# Editing a minibinder against a pentapeptide repeat protein

The target was a pentapeptide repeat-containing protein from unclassified Chloroflexota, or possibly one domain of it.

Target sequence: MIVPYQALTEIIELHKKYLSGQEGGIKACLKGAELYGANLTGVNLAEADLQEASLKRSLLWGANLESADFKGANFKRANMEEANLKNACLEGAHLKGANLYQADLRGANLANADLEDAVFEASHYNAKTIWPEKFDPIAAGSIYDND

Starting minibinder, 73 residues: MTPLEKALEAIINVKDDEVDEFFKPYRERGISDNKQAEAVSAVGQMYQEQGYEAALKLFAEKIEEFEEIIAAQ

A model of the two together, with the target as the first chain:
Amino acid sequence: MIVPYQALTEIIELHKKYLSGQEGGIKACLKGAELYGANLTGVNLAEADLQEASLKRSLLWGANLESADFKGANFKRANMEEANLKNACLEGAHLKGANLYQADLRGANLANADLEDAVFEASHYNAKTIWPEKFDPIAAGSIYDND
Amino acid sequence: MTPLEKALEAIINVKDDEVDEFFKPYRERGISDNKQAEAVSAVGQMYQEQGYEAALKLFAEKIEEFEEIIAAQ
């Protein structure tokens, strides 16, 4: 069942309090959540647990996902343009057709991810980024940074 | 049911293979995956907030926008 918009909004607000150390903050736990088509544009879900979440066709443009756990998550055809994915775990994630144009993937773990038809043009990676076997980030248009 | 109604039912019930098939001709005519995701998100949210008829009306408007983009090419 798709997570209701109102419930998602409350989870995000409590997570913002968690990140700032405010009283009553609760770290977002969306493990296995159904977020099909969710509007998460510009949200801050840094450090959140989204393991195995379904984010197919979701809007994550400009979202802060730094250090979030997306192990096994499904981003099929999601818009992740300009998303901050620094140090995020995307191990085994499904990114088929996802748009990561200008995304920040420095330190991200993409081991065993399915990157078929994903867009990595103008994205950023560094020496800590782990790519799936036989994937060529330079050929995909990703930019190597020394961070 | 019309193709648009079938696609709305697929969005509501998370039948992504059917949603993908509905968008295929638009994708082939140059409508980006970003535009498709925006439509799915807006329509799904409208359904939750205002119900089936409002969502269907919005979906029709989104498809008309796609046709305008295609015609401008």

The site lay almost entirely on target loops. I2, Y36 and L59 offered nonpolar surface, while K56, R57, K76 and R77 formed a positively charged patch. The binder met them with helices 2 and 3 and the loop before helix 2.

All structures and binding effects here were computed, not measured. Each step edited the best design so far, called the parent sequence.

## Step 1: A37G

Binder A37, in helix 3, rested against target R57. In the computational screen, removing its methyl group was predicted to leave binding about unchanged, and the parent sequence stayed. Glycine only grazed target R57 and L59, suggesting that the methyl contact had contributed little.

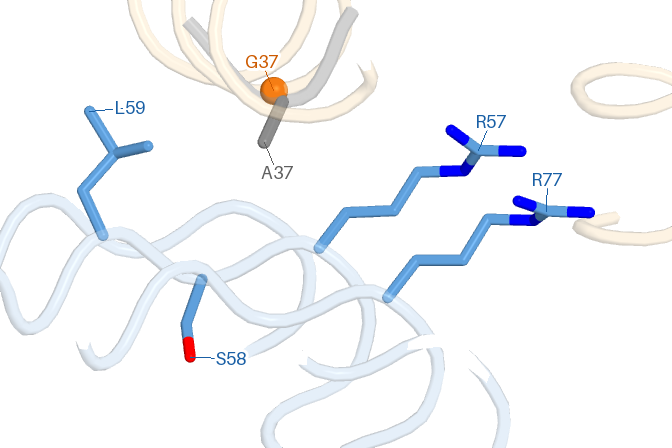
A37G near target R57, L59 and R77, with the old side chain gray, the new residue orange and the target blue. Only one of the repeated predictions is pictured each time, with dashes for its possible hydrogen bonds; the text counts only contacts that most of the models share.

## Step 2: D20Q/E49V

Binder D20, in helix 2, formed salt bridges with target R57 and R77, while E49 in helix 3 brushed target Y5. With both acids replaced, the expected result was a large loss of binding. The variant could not be placed reliably on the target. Neutral glutamine cannot keep those salt bridges, a plausible cause, although E49V may have contributed.

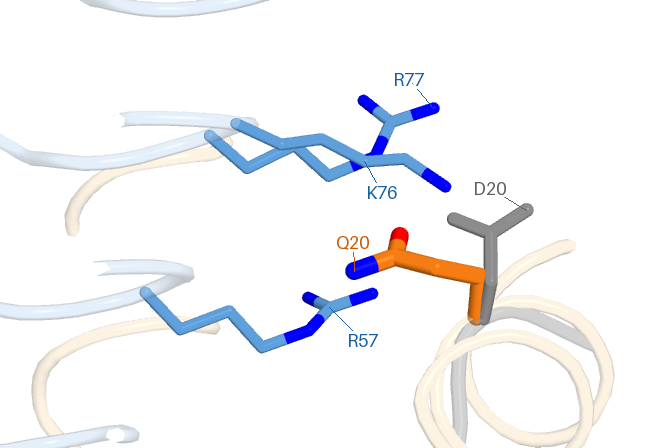
D20Q laid onto the earlier pose, beside target R57, K76 and R77.

## Step 3: I11E

Binder I11, in helix 1, made only glancing contact with target I2 and Y36. The glutamate variant was predicted to bind far more loosely than the parent sequence. No dependable pose emerged, and such light contacts hardly explain the loss. Perhaps a charge was poorly tolerated in nonpolar surroundings, or isoleucine supported the binder's fold.

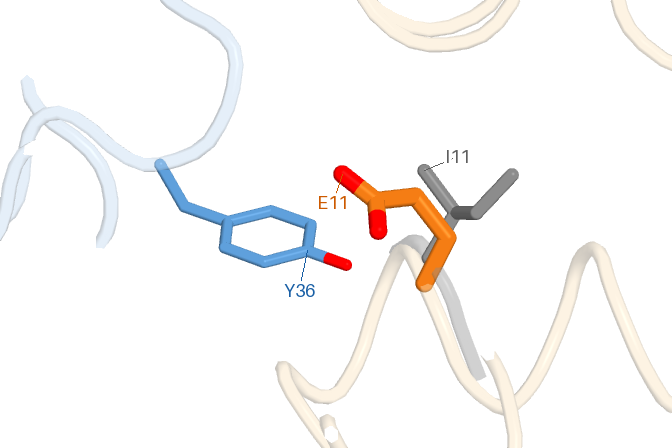
I11E laid onto the earlier pose, near target Y36.

## Step 4: R27S/S41T

Binder R27, in helix 2, touched target R77 and sat near R57, both positive like itself. S41, in helix 3, hydrogen-bonded to the target's G37 backbone and lay against L59. The pair was predicted to weaken binding sharply, and its placement was uncertain. Threonine keeps a hydroxyl, but its extra methyl may have crowded the target backbone. Losing the arginine contact could also have mattered.

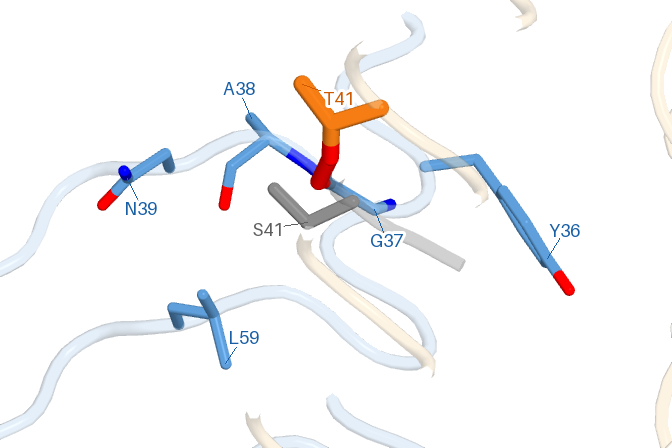
S41T beside target Y36, G37, N39 and L59.

## Step 5: E38R/E49P

In binder helix 3, E38 leaned on target L59 and E49 skimmed target Y5. Taking on these edits brought a steep fall in modelled binding, with no trustworthy pose. Proline may have distorted the helix, and arginine added positive charge facing an already positive site. Either could have been responsible.

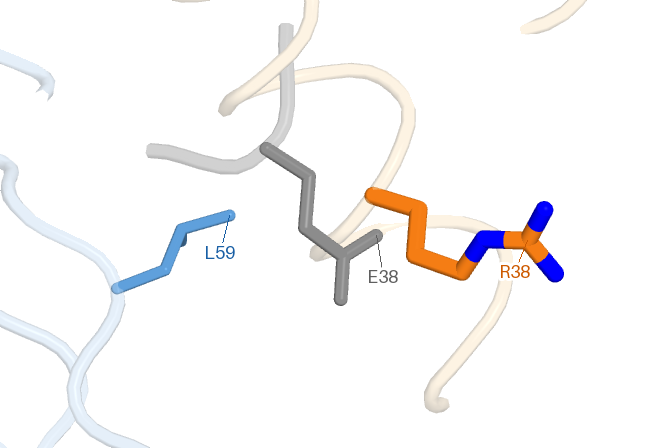
E38R laid onto the earlier pose, next to target L59.

## Step 6: D16W/S41H

Binder D16, in helix 2, hydrogen-bonded to target Y36, touched K56 and formed salt bridges with R57 and K76. S41 held the target's G37 backbone. The variant was computed to be far looser than the parent sequence. Its contacts were unresolved, but two bulky rings probably fitted poorly where short polar groups had bonded.

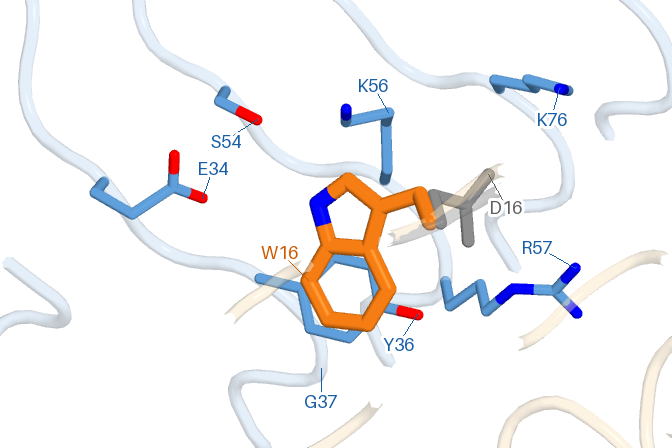
D16W laid onto the earlier pose, among target Y36, K56, R57 and K76.

## Step 7: V14A

V14, in the binder loop, nestled against target I2, E34 and Y36. Trimming it to alanine was predicted to strengthen binding, and V14A entered the parent sequence. Alanine kept the same partners, while binder Q36 gained a hydrogen bond to target R57. The smaller side chain may have let the binder settle more comfortably.

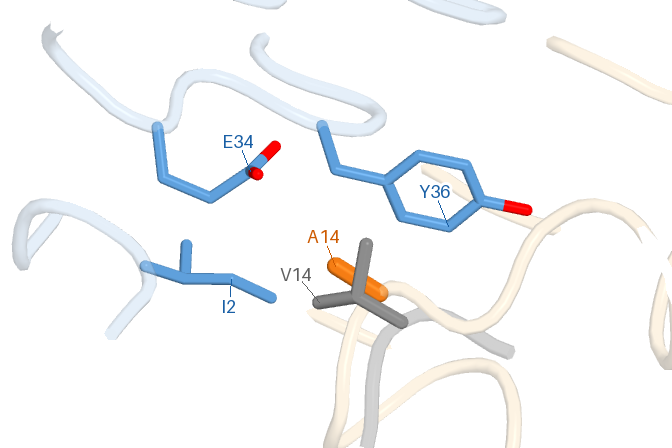
V14A against target I2, E34 and Y36.

## Step 8: V19L/E49K

Binder V19, in helix 2, lay against target R57, and E49 sat at the fringe of target Y5. The expected result was a large loss of binding, so neither edit was kept. Without a reliable pose, the cause stayed open: leucine may have crowded R57, or lysine may have made the binder's charge less complementary.

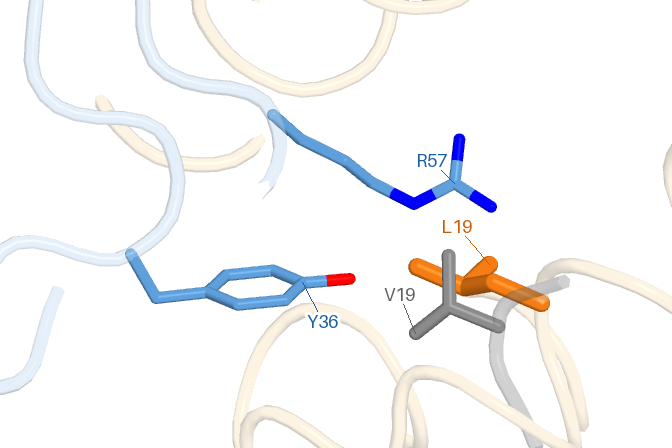
V19L near target Y36 and R57.

## Step 9: F23L/D33T

Binder F23, in helix 2, grazed target R57, while D33 in helix 3 formed a salt bridge with target R77. This variant was predicted to bind more tightly, and both edits joined V14A in the parent sequence.

L23 still only grazed R57. T33 stayed against R77 without the salt bridge, and binder D16 gained close contact with R57. That salt bridge therefore seemed dispensable here, although neither edit could be credited alone.

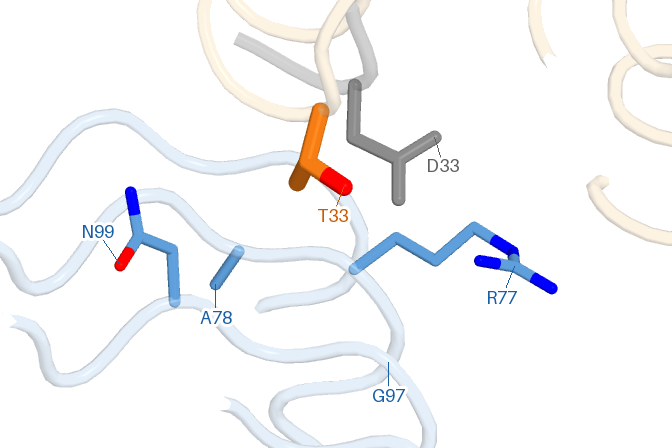
D33T near target R77, G97 and N99.

## Step 10: A14T/R27F

Binder A14 contacted target I2, E34 and Y36, and R27 touched target R77. Together, the edits were predicted to weaken binding greatly. T14 kept the same neighbors, but F27 made no lasting target contact, and binder T33 lost its hold on R77. Reduced contact with R77 may explain the result. Threonine also restored a branched shape like that of valine, which had fared worse than alanine.

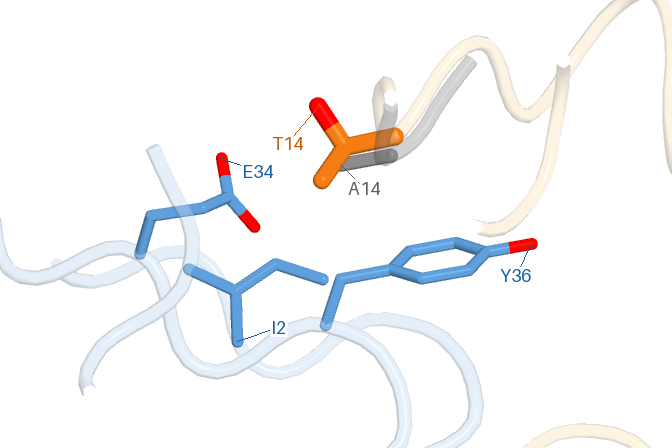
A14T beside target I2, E34 and Y36.

## Step 11: R27Y/E49D

Binder R27 lay near the like charges of target R57 and R77, and E49 brushed target Y5. With these edits, the modelled result was a loss of binding. Neither new residue engaged the target consistently, and binder D16 and V19 lost their snug fit against R57. Removing an apparent repulsion was not enough, perhaps because arginine had also helped seat helix 2.

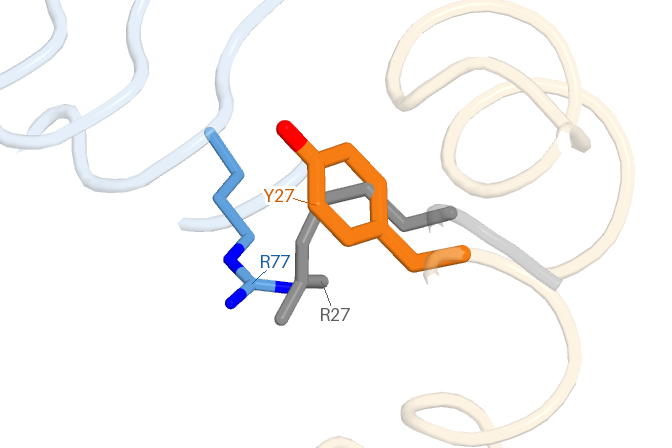
R27Y near target R77.

## Step 12: L23E/S41N

Binder L23 lightly touched target R57, while S41 bonded to the target's G37 backbone and contacted L59. The variant was predicted to be far looser than the parent sequence, and had no settled pose. An acid near R57 might look attractive, but leucine may have supported the binder's core. Asparagine may also have been too large for serine's place.

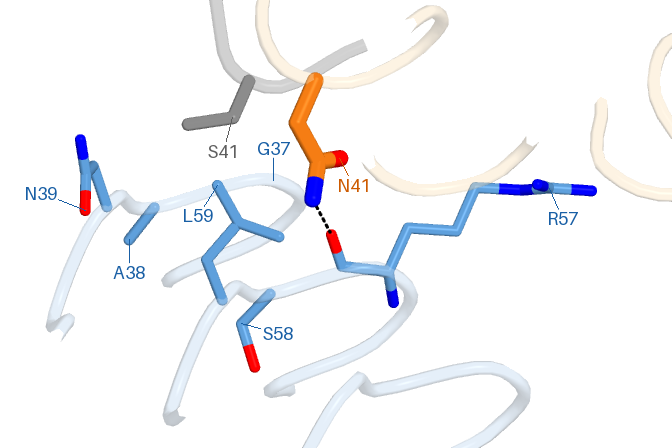
S41N among target G37, N39, R57 and L59.

## Step 13: D16R/E49K

These edits reversed two binder charges: D16, paired with target R57 and K76, and E49, near target Y5. They were predicted to weaken binding severely. No credible pose was found, but arginine at position 16 would probably have turned attraction to the positive patch into repulsion. The share due to E49K was unknown.

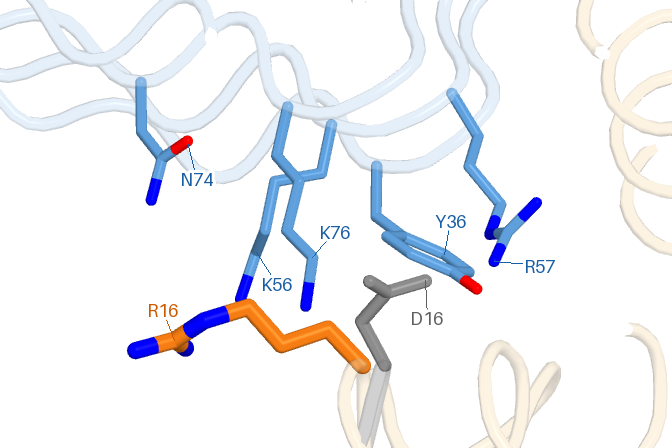
D16R laid onto the earlier pose, facing target Y36, K56, R57 and K76.

## Step 14: D16T/S41N

Binder D16 linked target Y36 with the positive patch, and S41 bonded to the target's G37 backbone. With these polar replacements, the computed result was a large loss of binding, and placement was again uncertain. Polarity alone seemed insufficient, since threonine lacks aspartate's charge and asparagine has a different reach from serine.

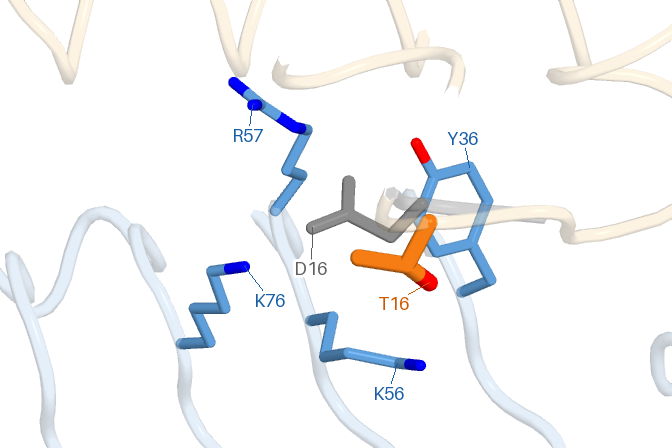
D16T laid onto the earlier pose, near target Y36, K56, R57 and K76.

## Step 15: Q36E/G44I

In binder helix 3, Q36 by now only skimmed target R57, and G44 had no consistent partner. The variant was predicted to bind more tightly and became the parent sequence.

E36 formed a salt bridge with R57, and I44 covered target I2, Y36 and G37. Binder Q48 gained a hydrogen bond to the target's V3 backbone, while binder V19 and R27 lost close contact with R57 and R77, respectively. Charge pairing, nonpolar burial and a steadier helix without glycine could all have helped, but the edits were not tested separately.

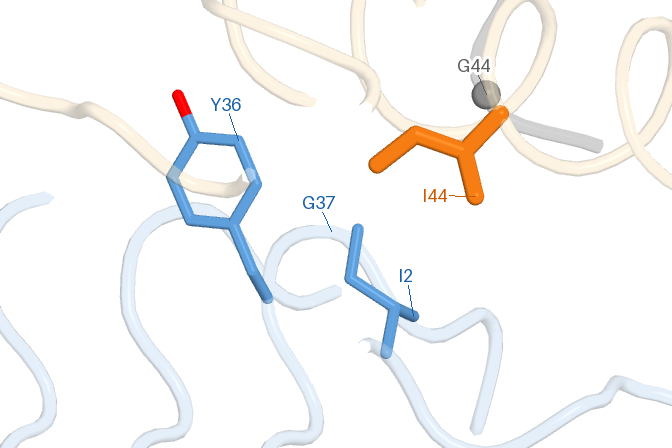
G44I beside target I2, Y36 and G37.

## Step 16: L23F/N34S

L23F restored phenylalanine at a binder position that grazed target R57. N34, in helix 3, touched target N79 and hydrogen-bonded to E81 and N99. The pair was predicted to weaken binding and was dropped.

S34 bonded only to N79, F23 remained marginal, and binder V19 regained contact with R57. Serine was probably too short to reach E81 and N99, though undoing F23L may also have cost something.

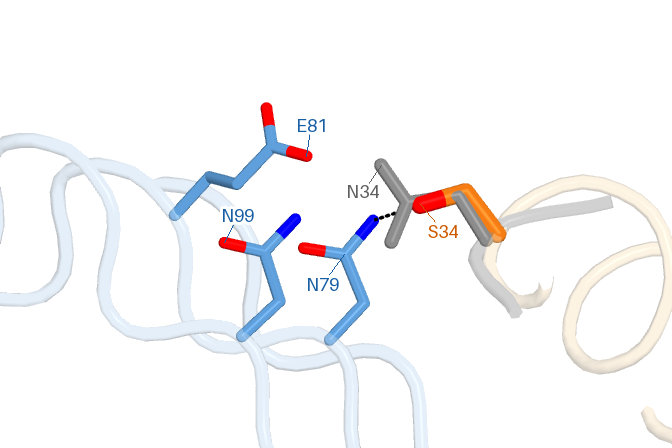
N34S near target N79, E81 and N99.

## The final design: V14A/F23L/D33T/Q36E/G44I

The best design came from step 15: MTPLEKALEAIINAKDDEVDEFLKPYRERGISTNKEAEAVSAVIQMYQEQGYEAALKLFAEKIEEFEEIIAAQ

It was predicted to bind far better than the starting sequence, and its interface was modelled with confidence.

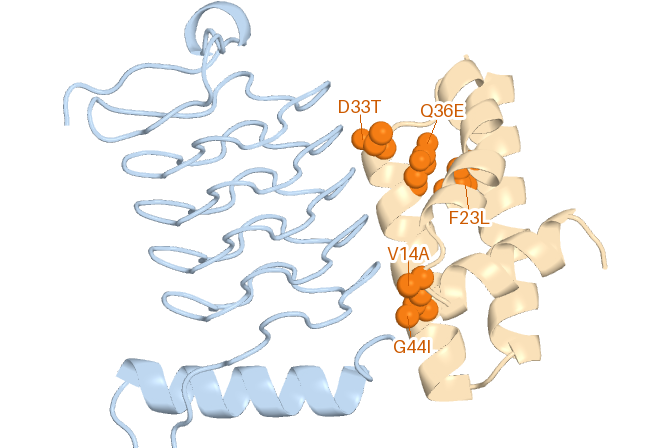
The whole final complex, with the target pale blue, the binder pale orange and the side chains that differ from the start as orange spheres.

## What this target wants

The predictions favored acids at binder positions 16, 20 and 36, all pairing with target R57, with D20 also reaching R77. Over target I2 and Y36, they favored a small alanine at position 14 and a larger nonpolar side chain at 44. The best model also retained hydrogen bonds from binder N34 to target E81 and N99, from S41 to the G37 backbone, and from Q48 to the V3 and Y5 backbones. Binder E38, V40 and Q45 supplied further contact.

The predictions disfavored variants that removed the acids at 16 or 20, enlarged S41, shortened N34, charged positions 11 or 23, or put proline in helix 3. Variants replacing R27 or E49 also fared worse, despite those residues' unpromising contacts. Most of these lessons came from paired edits and remain tentative. The cleanest predicted preferences were alanine over valine at 14 and isoleucine over glutamate at 11.